A tryptophan, lying on a helix among other aromatic side chains, is the most distinctive residue of this site on an IDEAL domain-containing protein from Paenibacillaceae. The binder is a three-helix miniprotein of 65 residues. Nothing here comes from experiment: structures and effects on binding are all computational predictions.

Target sequence: MFDSSSIIKMIDIAATQKNYKEIEKLINMMDIRVQHGIHSLLNESTIEVITENKDNINIASSVKEHIIWFHFYKVPWSDEMLDKLIKIYKEERYLALESRVISAIKSDEIDHSQINKLESTFSSKEFIKQIEIWKKRNSLS

Starting binder: SELEEQEERAIRFYGRMYDEKFAIRERLRAAGESPEVIFEAIMEALDSFDELDEIEARLAELRAQ

Co-folded model of the target and the binder:
Amino acid sequence: MFDSSSIIKMIDIAATQKNYKEIEKLINMMDIRVQHGIHSLLNESTIEVITENKDNINIASSVKEHIIWFHFYKVPWSDEMLDKLIKIYKEERYLALESRVISAIKSDEIDHSQINKLESTFSSKEFIKQIEIWKKRNSLS
Amino acid sequence: SELEEQEERAIRFYGRMYDEKFAIRERLRAAGESPEVIFEAIMEALDSFDELDEIEARLAELRAQ
């Protein structure tokens, strides 16, 4: 097999060069099941490059969703991070990003000042459940 | 509605995927395992790729209606 570690190294190199067409080509060369797992092997800087340049990299939407989802688990929770997450969510409707937000609620990463923004953006049954629990735990009604 | 149900299904899938795959990756990285070992462990844990394909296909159908 042309092994995954060789392709991963080439993707990482292409990312340092911001060669989006090469990144796209190398990812698309792999089997689709492998593509869904590469977020675990790529450098964090490569994940960031792909996330920040998502519109310049033409790969399967589900694969891109996994990469961007992984990015938002690695970056610290902050207002800046949340604003970027919401922007991508509104553009792409990646449900993985709603799942990341729900995880943050459950782990007490969110802040009171973020509630209105979260509630105006997300509406799944699980989100509503978890934000209600968080509010009760933090003495909000 | 079926659209809401499939969206909830997707959200739960990603929650499980994080709990299983990300945790495995971090444990193996901390143990100093090679990228190939980590990748194989994650691919083995991805028994639910067929589930993801099913969810995404159904969502695409529902959203086109």

At the start, the binder's first helix runs past that tryptophan, the target's Trp69, and its second helix meets the target's Arg33, Val34 and Leu41. Each round mutates the reference, meaning the best design so far, and is compared with it.

Round 1 changes the first helix by Lys21Phe and Arg25Trp, and the predicted result is enhanced binding. Lys21 has no lasting contact, whereas Phe21 rests against the target's Trp69. Trp25 still meets the target's Ser40 and Phe70, and trades arginine's hydrogen bond to the Ser40 backbone and its like-charge approach to the target's Lys74 for contact with that lysine. The pose also shifts, so neither mutation can be credited alone. Both enter the reference.

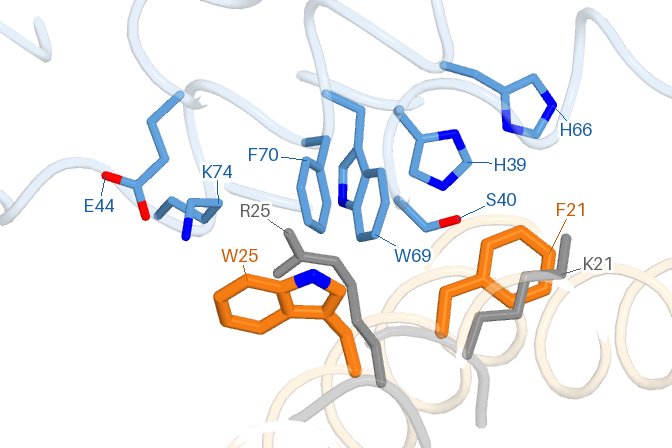
Lys21Phe and Arg25Trp near the target's Ser40, Trp69, Phe70 and Lys74, with old side chains gray, new ones orange and target residues blue. The close-ups each come from a single predicted structure, whose polar contacts are dashed; a bond that most other predictions lack is treated as absent in the text.

In round 2, Leu52Tyr leaves the binder's modelled hold tighter. Leucine at this third-helix position makes no steady contact, but tyrosine forms a hydrogen bond with the target's His66. Its longer reach and hydroxyl group probably account for the gain, and it is kept.

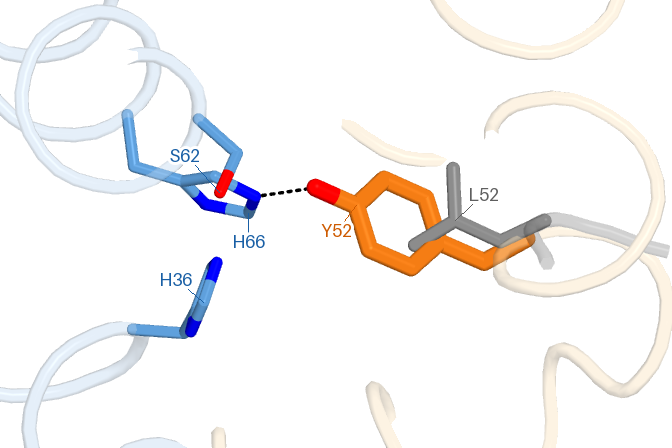
Leu52Tyr with the target's His36, Ser62 and His66.

After Met43Tyr in round 3, predicted affinity is much lower. Both side chains lie against the target's Arg33 from the second helix, but the binder's Tyr18 and Tyr52 lose their hydrogen bonds to the target's His66. The stiff ring may fit less easily than methionine and disturb the neighbouring contacts. Met43 stays.

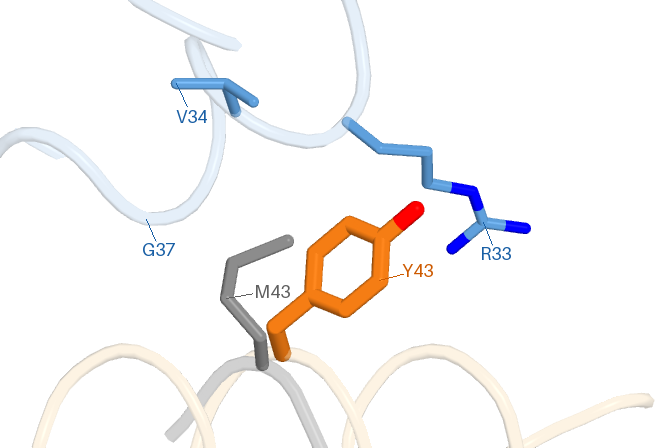
Met43Tyr with the target's Arg33, Val34 and Gly37.

Round 4 brings Phe39Glu to the second helix, and computed binding is severely impaired. Phenylalanine covers the target's Val34, Gly37 and Leu41, while glutamate reaches only Leu41. A charged group is probably a poor substitute for a ring on this nonpolar patch, and the mutation is dropped.

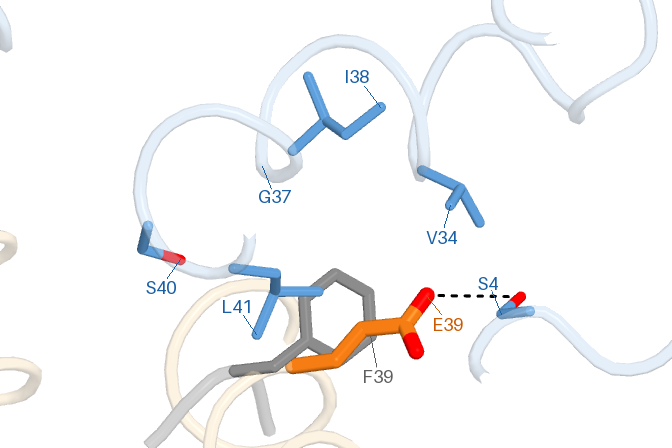
Phe39Glu with the target's Val34, Gly37 and Leu41.

Tyr14Arg, in round 5, leaves the predicted hold far looser. Arginine keeps this first-helix position in touch with the target's Leu95 and Ala96 and adds a salt bridge to its Glu65. The ion pair apparently cannot replace a flat ring over those nonpolar residues, so Tyr14 remains.

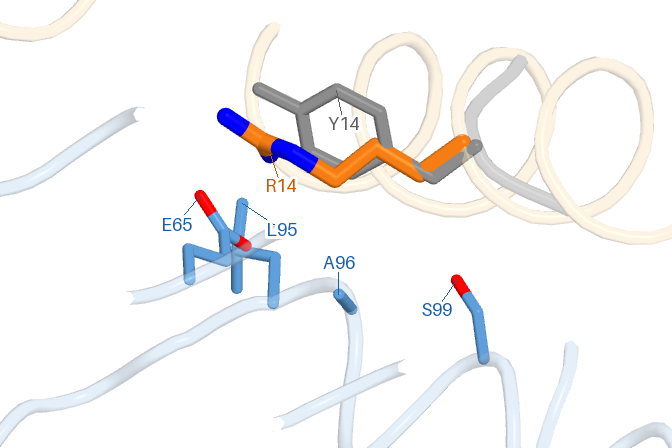
Tyr14Arg with the target's Glu65, Leu95 and Ala96.

After Leu46Tyr and Ser48Gly in round 6, both on the second helix, modelled affinity is higher. Leu46 only grazes the target's His36, whereas Tyr46 lies against its Arg33, His36 and His66. Position 48 has no regular contact before or after. Elsewhere, the binder's Glu7 gains a salt bridge to the target's Arg93. The tyrosine is the likelier contributor, though the mutations are not tested apart, and both are carried forward.

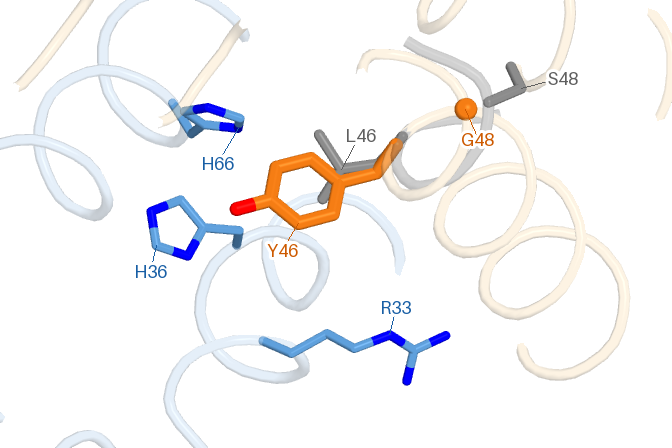
Leu46Tyr and Ser48Gly with the target's Arg33, His36 and His66.

Round 7 changes the binder by Glu7Leu, with a large predicted loss of binding. Glutamate, early in the first helix, pairs with the target's Arg93 and leans on its Leu95. Leucine cannot form the salt bridge and hardly reaches Leu95, which suggests that charge is more useful here than hydrophobicity. Glu7 is retained.

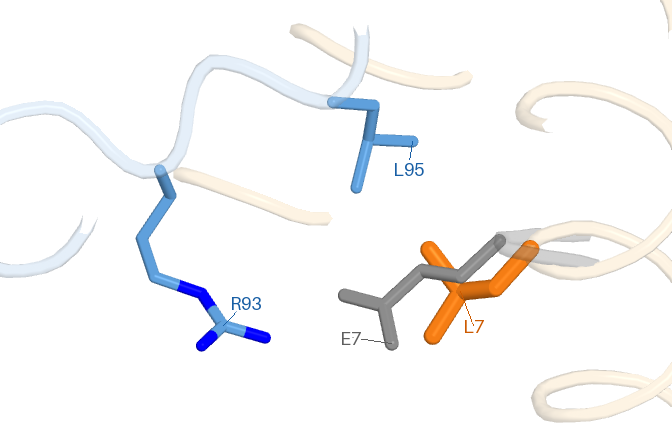
Glu7Leu with the target's Arg93 and Leu95.

In round 8, Tyr14Gln and Gly15Arg make the computed hold much looser. Gln14 forms a hydrogen bond with the target's Glu65 but gives up the tyrosine's contact with Leu95 and Ala96. Arg15 presses against the target's Ser99, which glycine only brushes. The result agrees with round 5 on the value of the ring, although crowding by Arg15 could also contribute. Neither is kept.

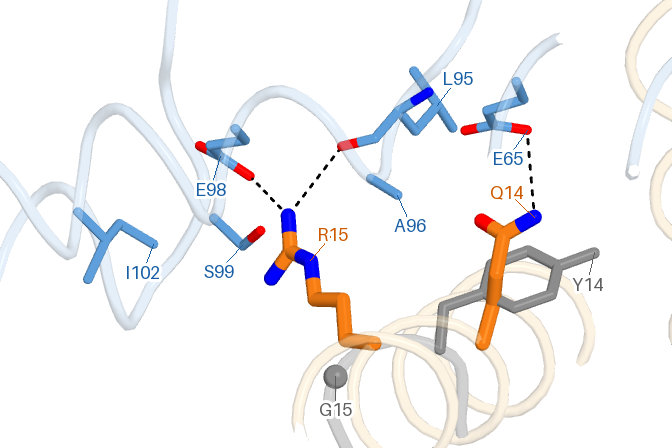
Tyr14Gln and Gly15Arg with the target's Glu65, Leu95, Ala96 and Ser99, the old binder laid onto the new pose.

After Ile11Thr in round 9, predicted affinity is about the same. Threonine loses isoleucine's contact with the target's Leu95, but still touches its Glu98 and keeps the backbone hydrogen bond to its Ser99. This first-helix position seems to tolerate a smaller, more polar branched residue. The reference keeps Ile11.

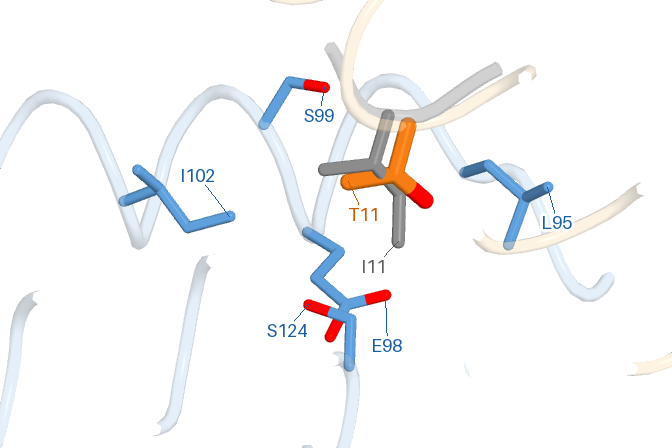
Ile11Thr with the target's Leu95, Glu98 and Ser99.

Round 10 introduces Met43Glu, and modelled binding is impaired. Glutamate stays against the target's Arg33 and adds a salt bridge to it. However, the binder's Tyr46 parts from the target's His36 and His66, and the binder's Glu7 loses its salt bridge. Those losses may outweigh the new pairing, and the mutation is set aside.

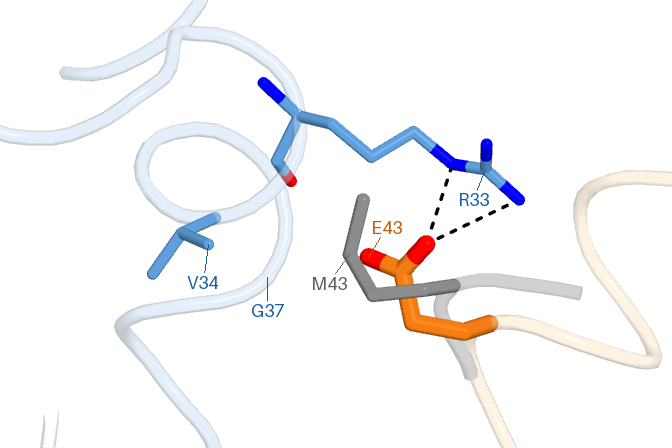
Met43Glu with the target's Arg33, Val34 and Gly37.

Tyr18Glu, in round 11, greatly loosens the predicted hold. From the middle of the first helix, tyrosine forms a hydrogen bond with the target's His66 and nestles against that histidine, Trp69 and Ala96. Glutamate touches only Trp69 and Tyr73 on the target. The spot appears to suit a ring with a polar tip, so Tyr18 stays.

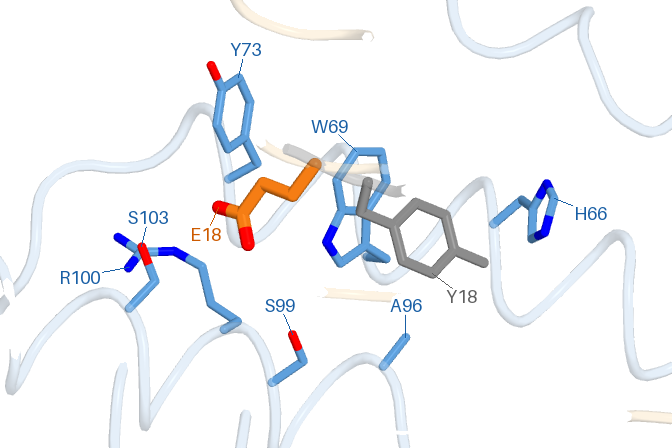
Tyr18Glu with the target's His66, Trp69, Tyr73 and Ala96.

After Phe22Pro in round 12, computed affinity is far lower. Phenylalanine sits against the target's Trp69 and Tyr73, while proline keeps only Tyr73. Proline also lacks a backbone amide hydrogen and may distort the first helix, which would fit the loss of the bond between the binder's Tyr18 and the target's His66. It is not adopted.

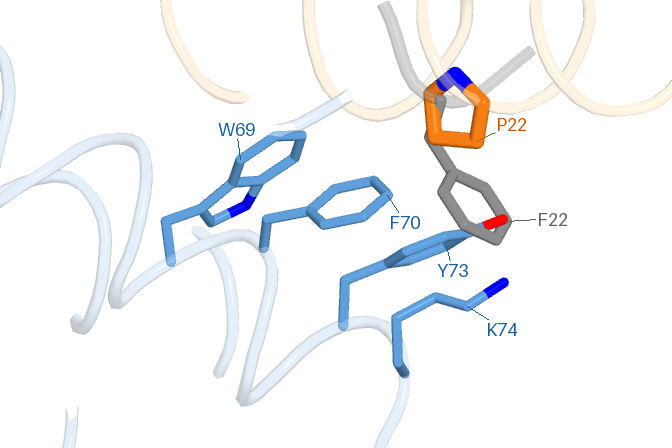
Phe22Pro with the target's Trp69, Phe70 and Tyr73.

Round 13 changes the binder by Phe22Trp and Phe39Arg, and binding is predicted to suffer badly. Trp22, despite its size, touches the target's Tyr73 but no longer its Trp69. Arg39 leaves the target's Val34 and Gly37, lying along Ser40 and Leu41 with hydrogen bonds to the Leu41 backbone and Asn43. Either mutation could be responsible, since each gives up nonpolar contact, and both are discarded.

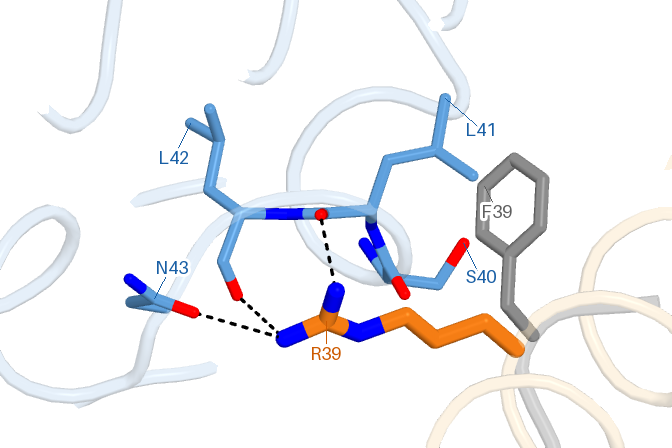
Phe39Arg with the target's Ser40, Leu41 and Asn43, the old binder laid onto the new pose.

In round 14, Met43Leu leaves the modelled hold looser. Leucine meets the target's Arg33 just as methionine does, so the local contacts do not explain the result, although the distant salt bridge from the binder's Glu7 disappears. With tyrosine and glutamate also faring worse, the position may need a flexible, unbranched, nonpolar chain. Met43 remains.

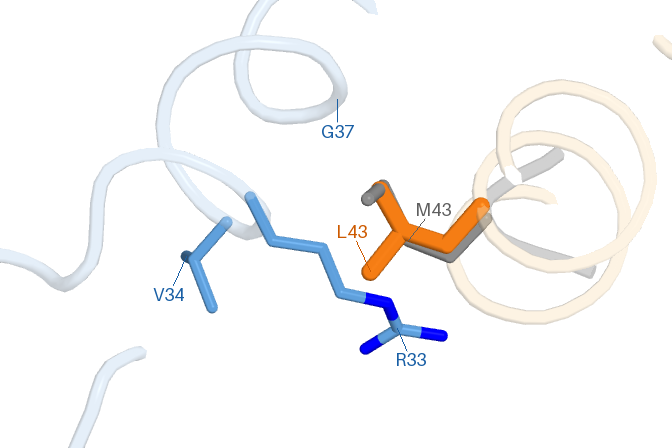
Met43Leu with the target's Arg33, Val34 and Gly37.

After Tyr46Arg and Tyr52Phe in round 15, predicted affinity is lower. Arg46 merely skims the target's His36, losing the tyrosine's contact with Arg33 and His66. Phe52 still touches the target's His66, but leaves His36 and has no hydroxyl for the hydrogen bond. Both mutations thin the contact around the histidines, and their effects cannot be separated. The tyrosines stay.

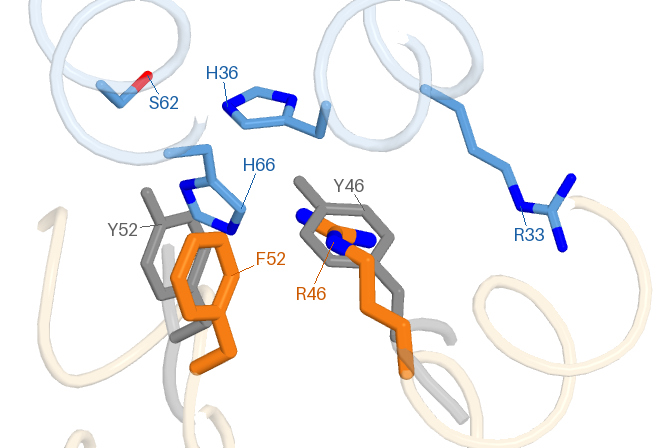
Tyr46Arg and Tyr52Phe with the target's Arg33, His36 and His66.

Round 16 changes the binder by Trp25Arg, and computed binding is enhanced. Tryptophan lies against the target's Phe70 and Lys74. Arginine keeps Phe70 and forms a hydrogen bond with the target's Tyr73, while the binder's Asp19 gains one with the target's Ser103. These polar contacts may explain the gain. The mutation is kept, restoring the starting residue, so the success of round 1 does not show that tryptophan is preferred here.

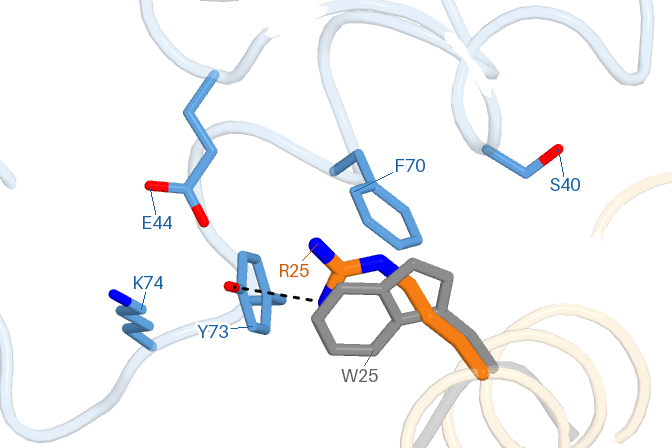
Trp25Arg with the target's Phe70, Tyr73 and Lys74.

This design is the best overall. It differs from the start by Lys21Phe, Leu46Tyr, Ser48Gly and Leu52Tyr, has a confidently modelled interface, and is predicted to bind far better.

Final binder: SELEEQEERAIRFYGRMYDEFFAIRERLRAAGESPEVIFEAIMEAYDGFDEYDEIEARLAELRAQ

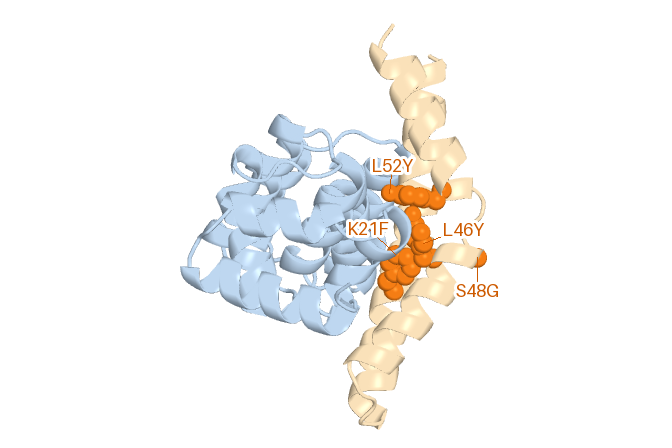
The final complex, with the target pale blue, the binder pale orange and side chains that differ from the start as orange spheres.

Against this target, the predictions favor aromatic side chains across the interface. On the binder's first helix, Tyr14 covers the target's Leu95 and Ala96, Tyr18 bonds to its His66 beside Trp69, and Phe22 meets its Trp69 and Tyr73. On the other helices, Phe39 covers the target's Val34, Gly37 and Leu41, while Tyr46 and Tyr52 gather around its His36 and His66, with Tyr52 supplying a hydrogen bond.

Around these rings, the predictions favor glutamate at binder position 7, facing the target's Arg93, arginine at 25, reaching its Tyr73, and methionine at 43, against its Arg33. Position 11 accepts isoleucine or threonine. Phe21 and Gly48 make no steady contact in the final model, and their individual value is unknown.

The predictions disfavor replacing the interface rings with charged or polar chains, putting proline at position 22, and exchanging Met43 for tyrosine, leucine or glutamate. A new salt bridge is not enough by itself: at positions 14 and 43, designs that gain one are still expected to bind less well.